# Editing a minibinder against a ubiquitin-like domain

The target is a ubiquitin-like domain-containing protein from Bacillota, and the sequence shown may be just one domain of it.

Target sequence: MNEKMSINIEIPGINTTHNFLVPSDMSVSKITVLVLQTLMEEYPDAQGSKNENHMLIQESTGKALVQNCGLKQLGIVNGETLLLV

Starting binder, 92 residues: MVEKLTEEEVFEEFEGYSKEELKFNLKKNKKAIEEDKEEIEFYEEKIEELEQGESEKAEKKIKYYKRWIKYLKIHLKALELIVKVLKELLKK

The predicted pose of the binder on its target:
């Protein structure tokens, strides 16, 4: 049984925040894809920057997160806010 | 306190890539750097326009744009580090 983590994803470019429940070992890259897919369904006109190299940034530290690591591996804890840039 | 993405972390992500994958990612990240720079300049100009006005609505937008620029700059620095590492890996 995979451990799940609740995280808040903030998208500063459209000033929205959403809560996601994800496996703690899901990679940052997979989380990013999941978040982008969800946002496209809910905010179809949210097409500011089309920079394809999206990254998650840990709000508490300002650290940009590597793509191939899971949140637990990176020390992210339940309830933290990550920013999608 | 700000923590930064380290060169070692970036090396670990890309060290297993083929030469062709490294070249592709180099081009992709260089393009992303220019896109970030353009977006930062765009919002900096928006802030300057808003600062000529005196309204609570303008002040709120300025705060939002400054916050967005903050994270764009963090993203830009991460991309610059990735480009540096990709260039180093291609020289080996």
């Amino acid at each position: 049984m995979n451990e799940k983590m609740s995280i808040n994803i903030e998208i500063p470019g459209i000033n929205t925040t959403h809560n996601f429940l994800v496996p703690s070992d899901m990679s940052v890259s997979k989380i990013t894809v999941l978040v982008l897919q969800t946002l496209m369904e809910e905010y179809p006109d949210a097409q500011g920057s089309k920079n394809e190299n999206h990254m998650l940034i840990q709000e508490s530290t300002g650290k940009a997160l590597v793509q191939n690591c899971g949140l637990k591996q990176l020390g992210i804890v339940n309830g933290e806010t990550l920013l999608l840039v | 306190m700000v923590e930064k993405l380290t060169e070692e972390e970036v090396f670990e992500e890309f060290e297993g890539y083929s030469k062709e994958e490294l070249k592709f990612n180099l081009k992709k990240n260089k393009k992303a750097i220019e896109e970030d720079k353009e977006e930062i300049e765009f919002y900096e100009e928006k802030i300057e326009e808003l600062e000529q006005g005196e309204s609570e609505k303008a002040e709120k937008k300025i705060k939002y744009y400054k916050r967005w620029i903050k994270y764009l700059k963090i993203h830009l620095k991460a991309l610059e580090l990735i480009v540096k590492v990709l260039k180093e890996l291609l020289k080996k």

The site spans strands and loops of the target. Nonpolar M55, I57, L83 and V85 lie on strands, as do charged E10 and K63. The loops supply P12 and G13, along with the largely polar stretches N51 to H54 and V66 to C69. At the start, the binder's N-terminal loop and helix 1 meet target T61, K63 and Q67, helix 2 runs past S49, N51 and N53, and helix 3 covers the nonpolar strand residues.

None of these binders has been made or assayed, so every structure and outcome is a computed prediction. Each candidate is compared with the parent sequence, the best design up to that point, and its edits are carried forward only where stated.

## V to A at position 2

This edit leaves predicted affinity about the same. Binder V2, in the N-terminal loop, only grazes target T61 and G62, and alanine makes no lasting contact. There appears to be little here to lose.

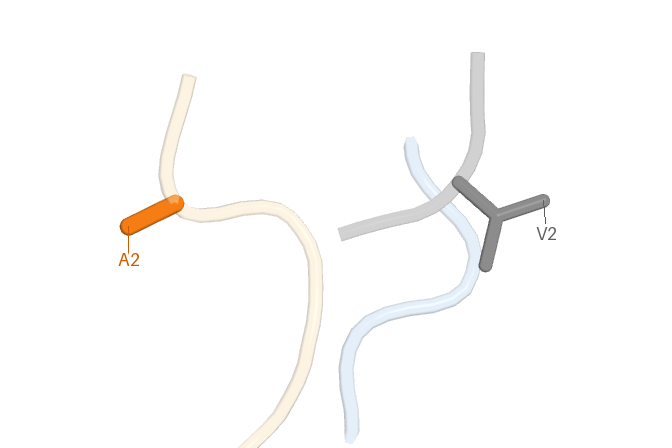
V to A at position 2, the old binder overlaid on the new pose, with the old side chain gray, the new orange, and no target residue (blue in the close-ups) near enough to draw. Only one of the repeated predictions is pictured each time, with dashes for its possible hydrogen bonds; the description keeps to bonds found in a majority of the models.

## M to S at position 1, A to E at position 32

The calculation strongly disfavors this pair. Serine gives up binder M1's faint contact with target S60 and T61. In helix 2, A32 rests on target N53 and hydrogen-bonds through its backbone to N51; glutamate touches both and instead bonds to the backbone of E52 and N53. Binder E13 also loses its bond to target Q67. A larger, charged residue at 32 may shift the binder, though neither edit is tested alone.

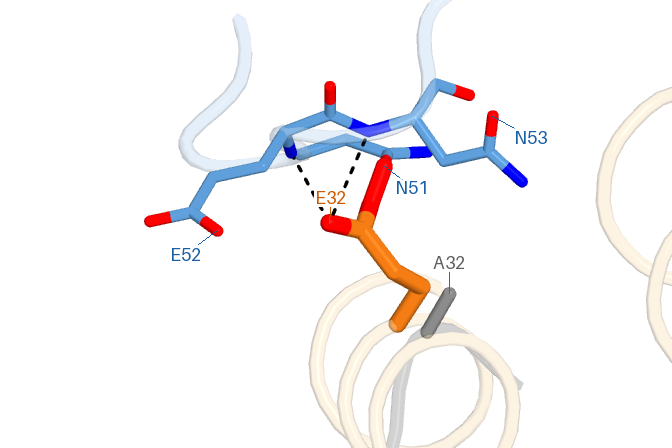
A to E at position 32, with target N51, E52 and N53.

## K to I at position 28, R to Y at position 67

Predicted affinity is lower for this candidate. In helix 2, isoleucine barely reaches target N53, against which K28 lay. In helix 3, binder R67 forms salt bridges with target E10 and E59, whereas tyrosine hydrogen-bonds to E10 and lies against E10, P12 and L83. Either change could account for the decline.

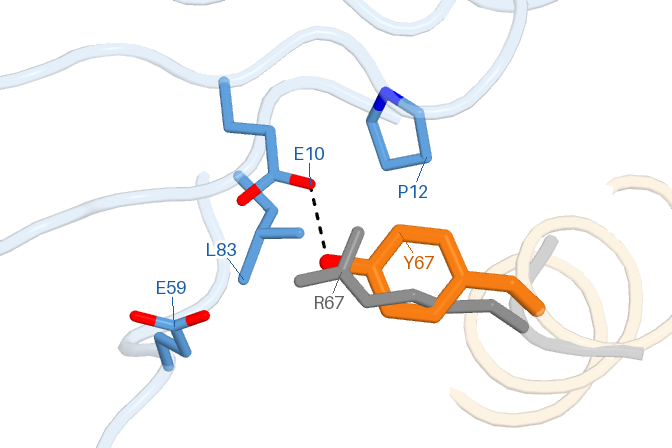
R to Y at position 67, with target E10, P12, E59 and L83.

## K to Y at position 4, L to T at position 79

The calculation shows no real preference. Lysine and tyrosine at loop position 4 both just brush target K63. In helix 3, binder L79 skims target N51 and N53, and threonine skims M55 instead. Both positions seem peripheral in this pose.

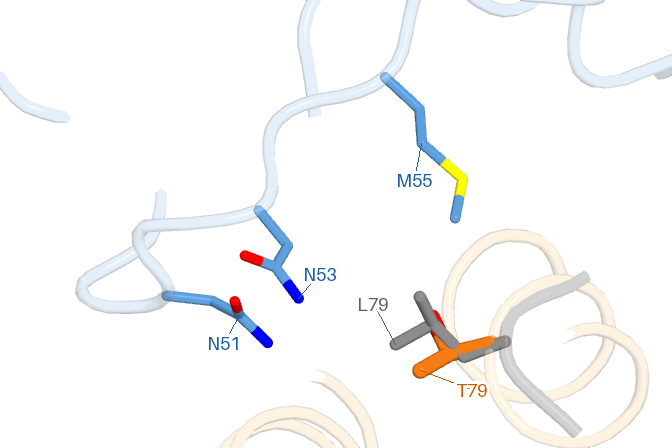
L to T at position 79, with target N51, N53 and M55.

## K to F at position 28, R to K at position 67

With these edits, predicted affinity holds steady. Binder F28 extends the contact with target N53 to E52. K67 keeps the salt bridge to target E10 but not the one to E59. The effects may both be small, or they may cancel.

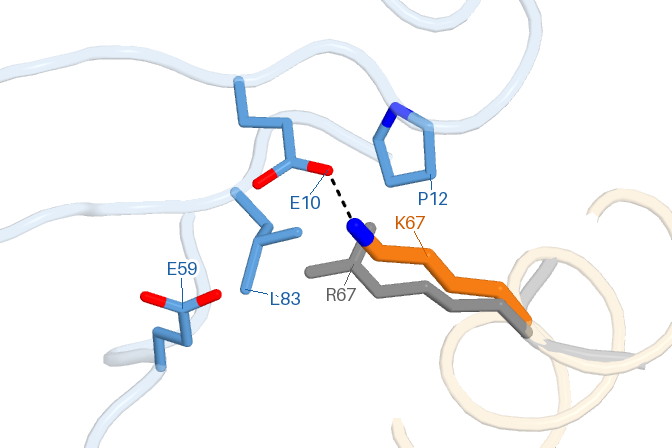
R to K at position 67, with target E10, P12, E59 and L83.

## E to D at position 13, K to F at position 28

This candidate is strongly favored by the calculation and becomes the parent sequence. Binder E13, in helix 1, touches target Q67 and hydrogen-bonds to its backbone. The shorter aspartate nestles against V66 and N68, bonds to the backbone of Q67 and N68, and offers its own backbone to N68. Binder Y17 gains a hydrogen bond to N68 too, while F28 rests on target N53 as lysine did.

Aspartate plausibly draws helix 1 closer to this loop, although the gain belongs to the pair of edits.

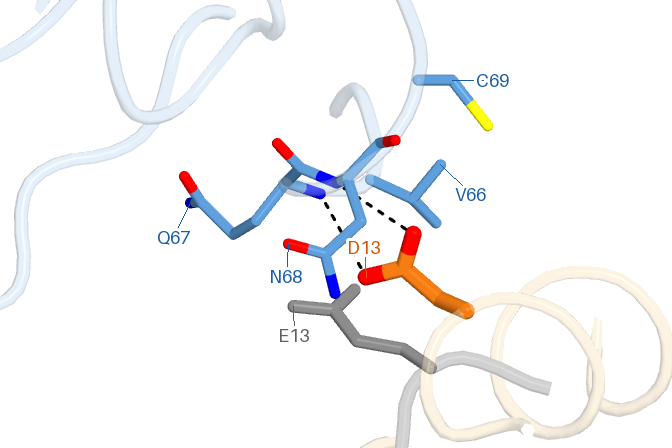
E to D at position 13, with target V66, Q67, N68 and C69.

## D to V at position 13

Predicted affinity falls sharply. Valine has no side-chain oxygen to accept hydrogen bonds, and it scarcely meets target V66 and N68. Binder Y17 loses its bond to N68, and L5 comes away from V66. This lone edit shows that position 13 matters, probably because a short carboxylate suits the loop's backbone NH groups.

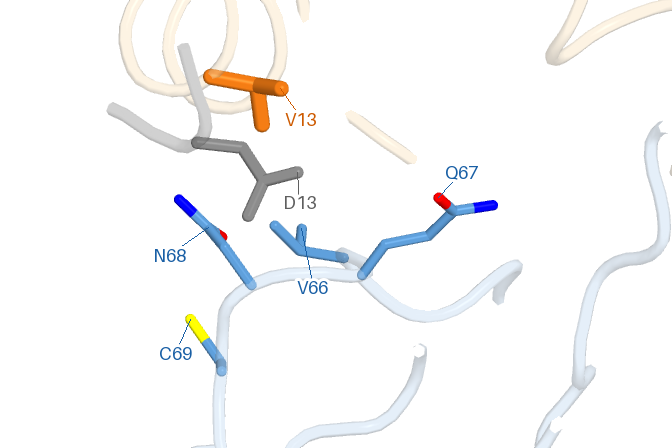
D to V at position 13, with target V66, Q67, N68 and C69.

## E to K at position 3

Reversing this charge makes little difference to the calculation. Either binder residue lies against target T61 and K63 and forms a backbone-to-backbone hydrogen bond with T61, an interaction that needs no particular side-chain charge.

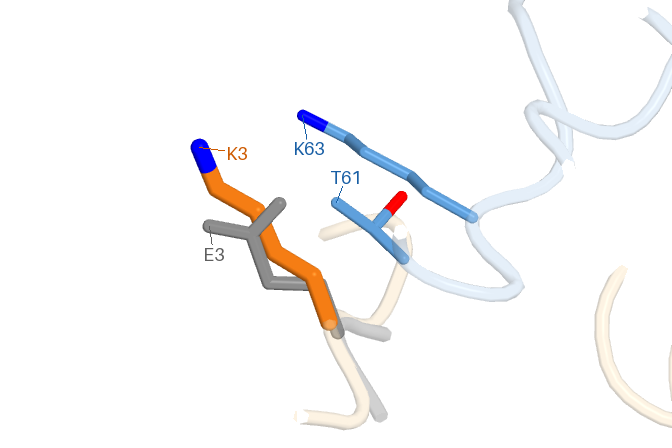
E to K at position 3, with target T61 and K63.

## E to W at position 9, Y to L at position 71

The pair is heavily disfavored, and the calculation cannot place the binder reliably. In the parent sequence, E9 of helix 1 forms a salt bridge with target K63, and Y71 of helix 3 covers target P12, I57 and L83. Tryptophan removes the charge and leucine offers less surface, but without a dependable pose the cause remains uncertain.

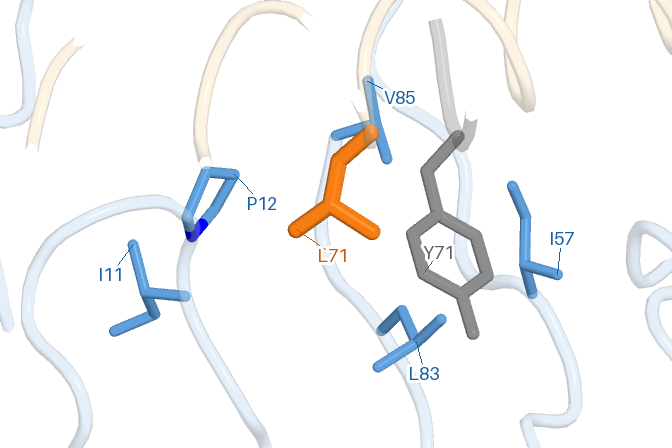
Y to L at position 71, with target I11, P12, I57, L83 and V85.

## E to G at position 9, E to H at position 39

Predicted affinity is far lower, and again the pose is unreliable. Glycine cannot pair with target K63 and tends to destabilize helices. Histidine replaces a helix 2 glutamate that touches and hydrogen-bonds to target S49. Both unplaced candidates lack binder E9, which suggests a role for it without proving one.

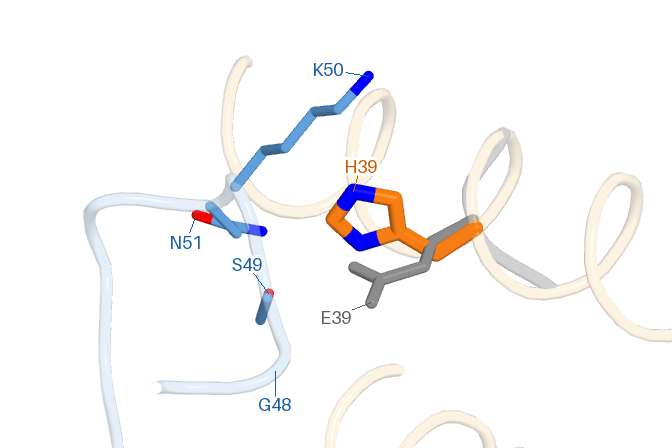
E to H at position 39, the candidate overlaid on the earlier pose, with target G48, S49, K50 and N51.

## Y to Q at position 64, H to K at position 75

The calculation favors these helix 3 edits, and both enter the parent sequence. Binder Y64 leans on target N15, whereas glutamine hydrogen-bonds to the backbone of G13. K75 preserves histidine's contacts with target M55 and V85 and its bond to the N53 backbone, and adds a bond to the backbone of V85. Lysine may suit this spot because its hydrocarbon stem can cover nonpolar residues while its amine reaches backbone oxygens.

Binder Y71 and L72 also settle onto V85, and L79 onto M55, while helix 2 gives up some contacts with target S49 and N51. The two edits' contributions cannot be separated.

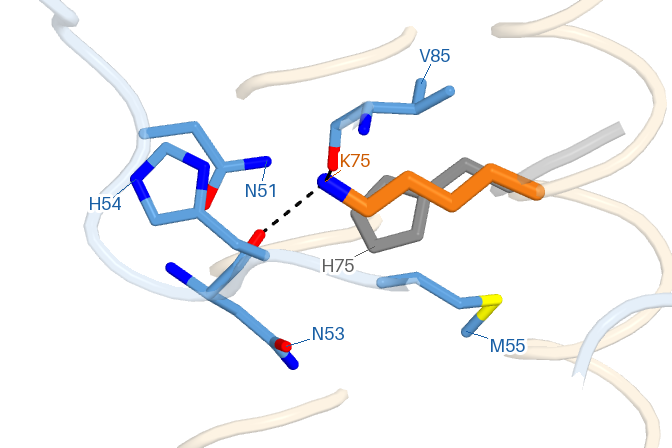
H to K at position 75, with target N51, N53, H54, M55 and V85.

## E to P at position 3, E to R at position 9

Here predicted affinity drops. Proline, which has no backbone NH, loses the hydrogen bond to target T61 and lies instead by target C69, Q73 and L74. Binder R9 rests on target V66, with no salt bridge to the like-charged K63. Binder D13 also loses its bond to target Q67, so the disturbance seems to spread along helix 1.

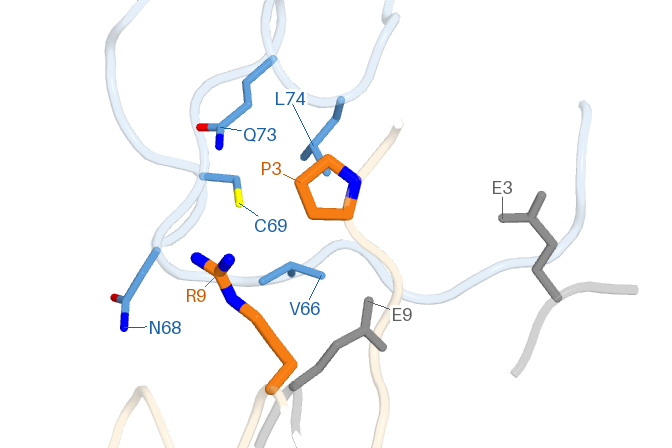
E to P at position 3 and E to R at position 9, the old binder overlaid on the new pose, with target V66, N68, C69, Q73 and L74.

## E to V at position 3, R to Y at position 67

The calculation rates this candidate level with the parent sequence. Binder V3 retains the backbone bond to target T61. Y67 exchanges the salt bridges to target E10 and E59 for a hydrogen bond to E10 and contact with E10 and P12. A positive charge at 67 therefore appears dispensable in this background.

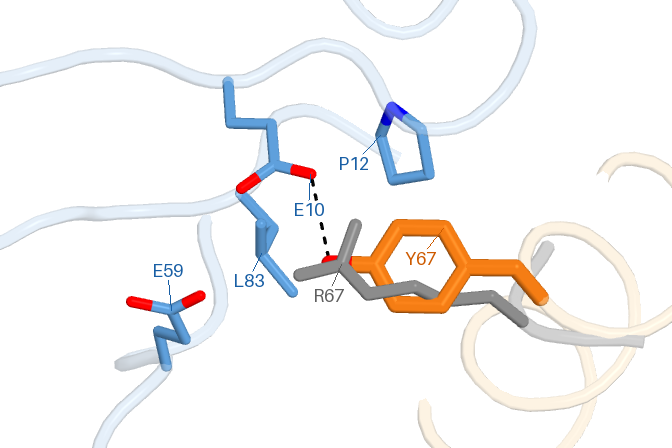
R to Y at position 67, with target E10, P12, E59 and L83.

## E to D at position 35

Predicted affinity is essentially unchanged. Binder E35, in helix 2, only brushes target K50, N51 and E52, and aspartate brushes N51 alone. Shortening so loosely engaged a side chain seems to cost little.

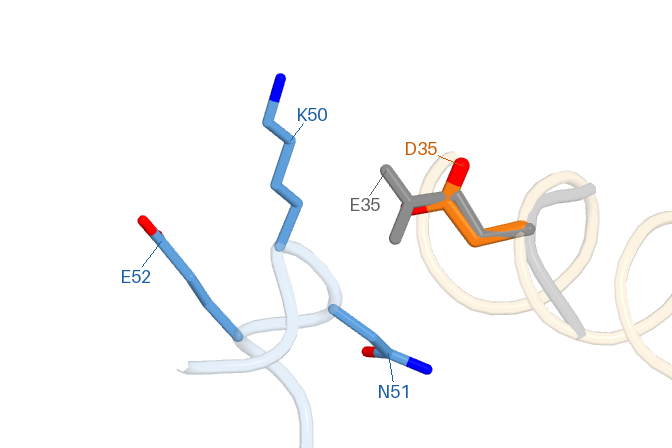
E to D at position 35, with target K50, N51 and E52.

## V to L at position 2

This edit is neither favored nor disfavored. Binder V2 grazes target T61, and leucine grazes T61 and G62. As with alanine earlier, changing size at this fringe position has little computed effect.

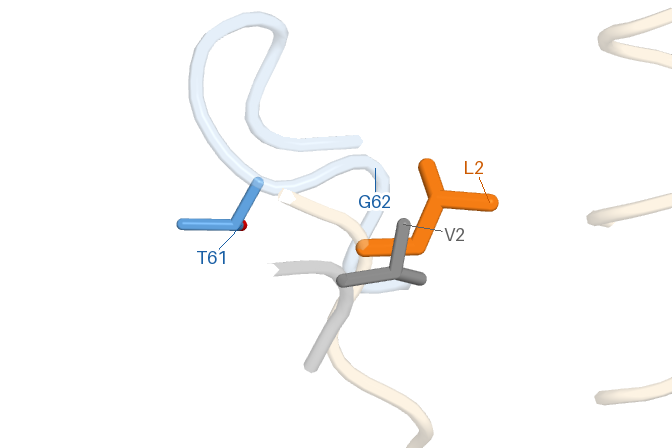
V to L at position 2, with target T61 and G62.

## E to L at position 9, F to M at position 28

Predicted affinity is much lower with this pair. Binder L9 lies on target V66 in place of the salt bridge to K63, and E3 loses its hold on target T61 and K63. Binder M28 keeps no stable contact where phenylalanine covered target E52 and N53. The salt bridge may help position the N-terminal loop, but the loss at 28 could matter as well.

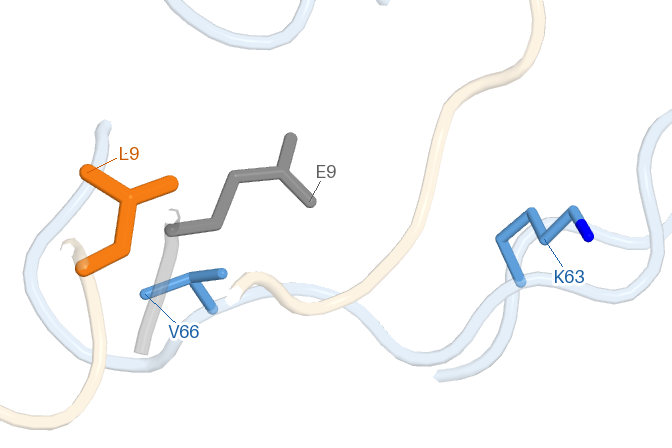
E to L at position 9, with target K63 and V66.

## F to H at position 28

The calculation is indifferent to this edit. Binder H28 stays against target N53, though it no longer lies on E52. A smaller, more polar ring apparently serves about as well.

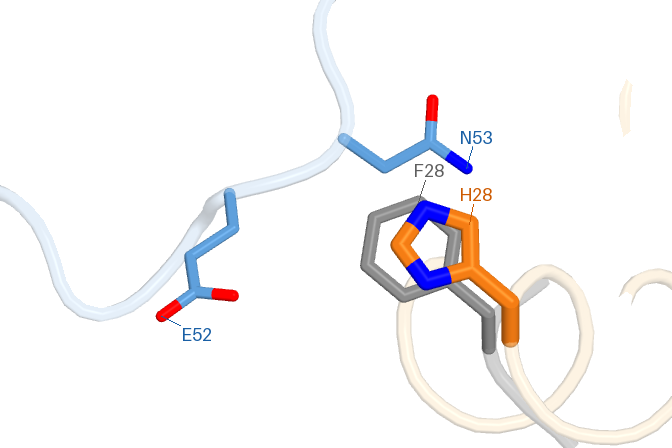
F to H at position 28, with target E52 and N53.

## W to H at position 68

Predicted affinity is higher, and the edit is carried forward. Histidine keeps this helix 3 position against target P12 and G13 but gives up tryptophan's contact with V85. Binder Q64 comes to rest on target N15, while Y71 withdraws from P12 and V85. A smaller ring may fit the loop more comfortably, but the contacts alone do not explain the gain.

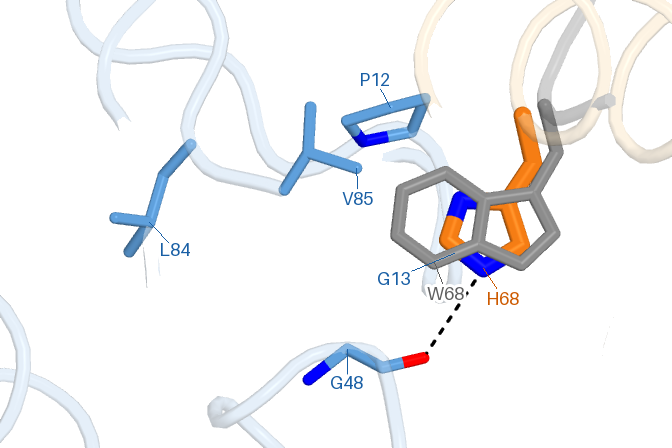
W to H at position 68, with target P12, G13, G48, L84 and V85.

## The resulting design

The best design overall carries E to D at position 13, K to F at position 28, Y to Q at position 64, W to H at position 68 and H to K at position 75. Its predicted affinity is far higher than that of the starting binder, and its interface is modelled with confidence.

Final binder: MVEKLTEEEVFEDFEGYSKEELKFNLKFNKKAIEEDKEEIEFYEEKIEELEQGESEKAEKKIKQYKRHIKYLKIKLKALELIVKVLKELLKK

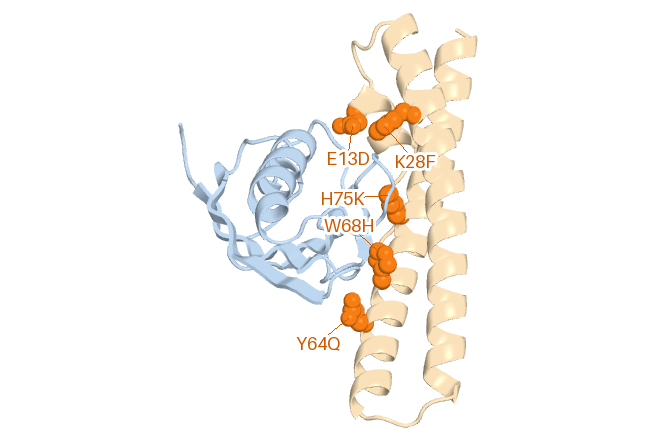
The whole final complex, with the target pale blue, the binder pale orange and the side chains that differ from the start as orange spheres.

## What this target wants from a binder

The predictions favor a helix that covers the target's nonpolar strands, with polar anchors around it. Binder Y71, L72, I74, A78 and L79 supply hydrocarbon surface for target M55, I57, L83 and V85. Lysine at 75, favored together with glutamine at 64, adds backbone hydrogen bonds. Beside target P12 and G13, histidine at 68 is preferred to tryptophan.

On helix 1, the predictions favor aspartate at 13, bonding to the backbone of target Q67 and N68, and glutamate at 9, facing K63. Every candidate that replaces E9 is disfavored, although each carries a second edit. On helix 2, the favored arrangement has a ring at 28 and alanine at 32 against target N53, with binder N29 and D36 hydrogen-bonding to target N53 and N51 respectively.

Binder positions 2, 3 and 35 tolerate variation, and 67 can accommodate arginine, lysine or tyrosine, each able to engage target E10. The calculations argue most directly against valine at 13. On the weaker evidence of paired edits, they also argue against removing the acid at 9, proline at 3, glutamate at 32 and leucine at 71.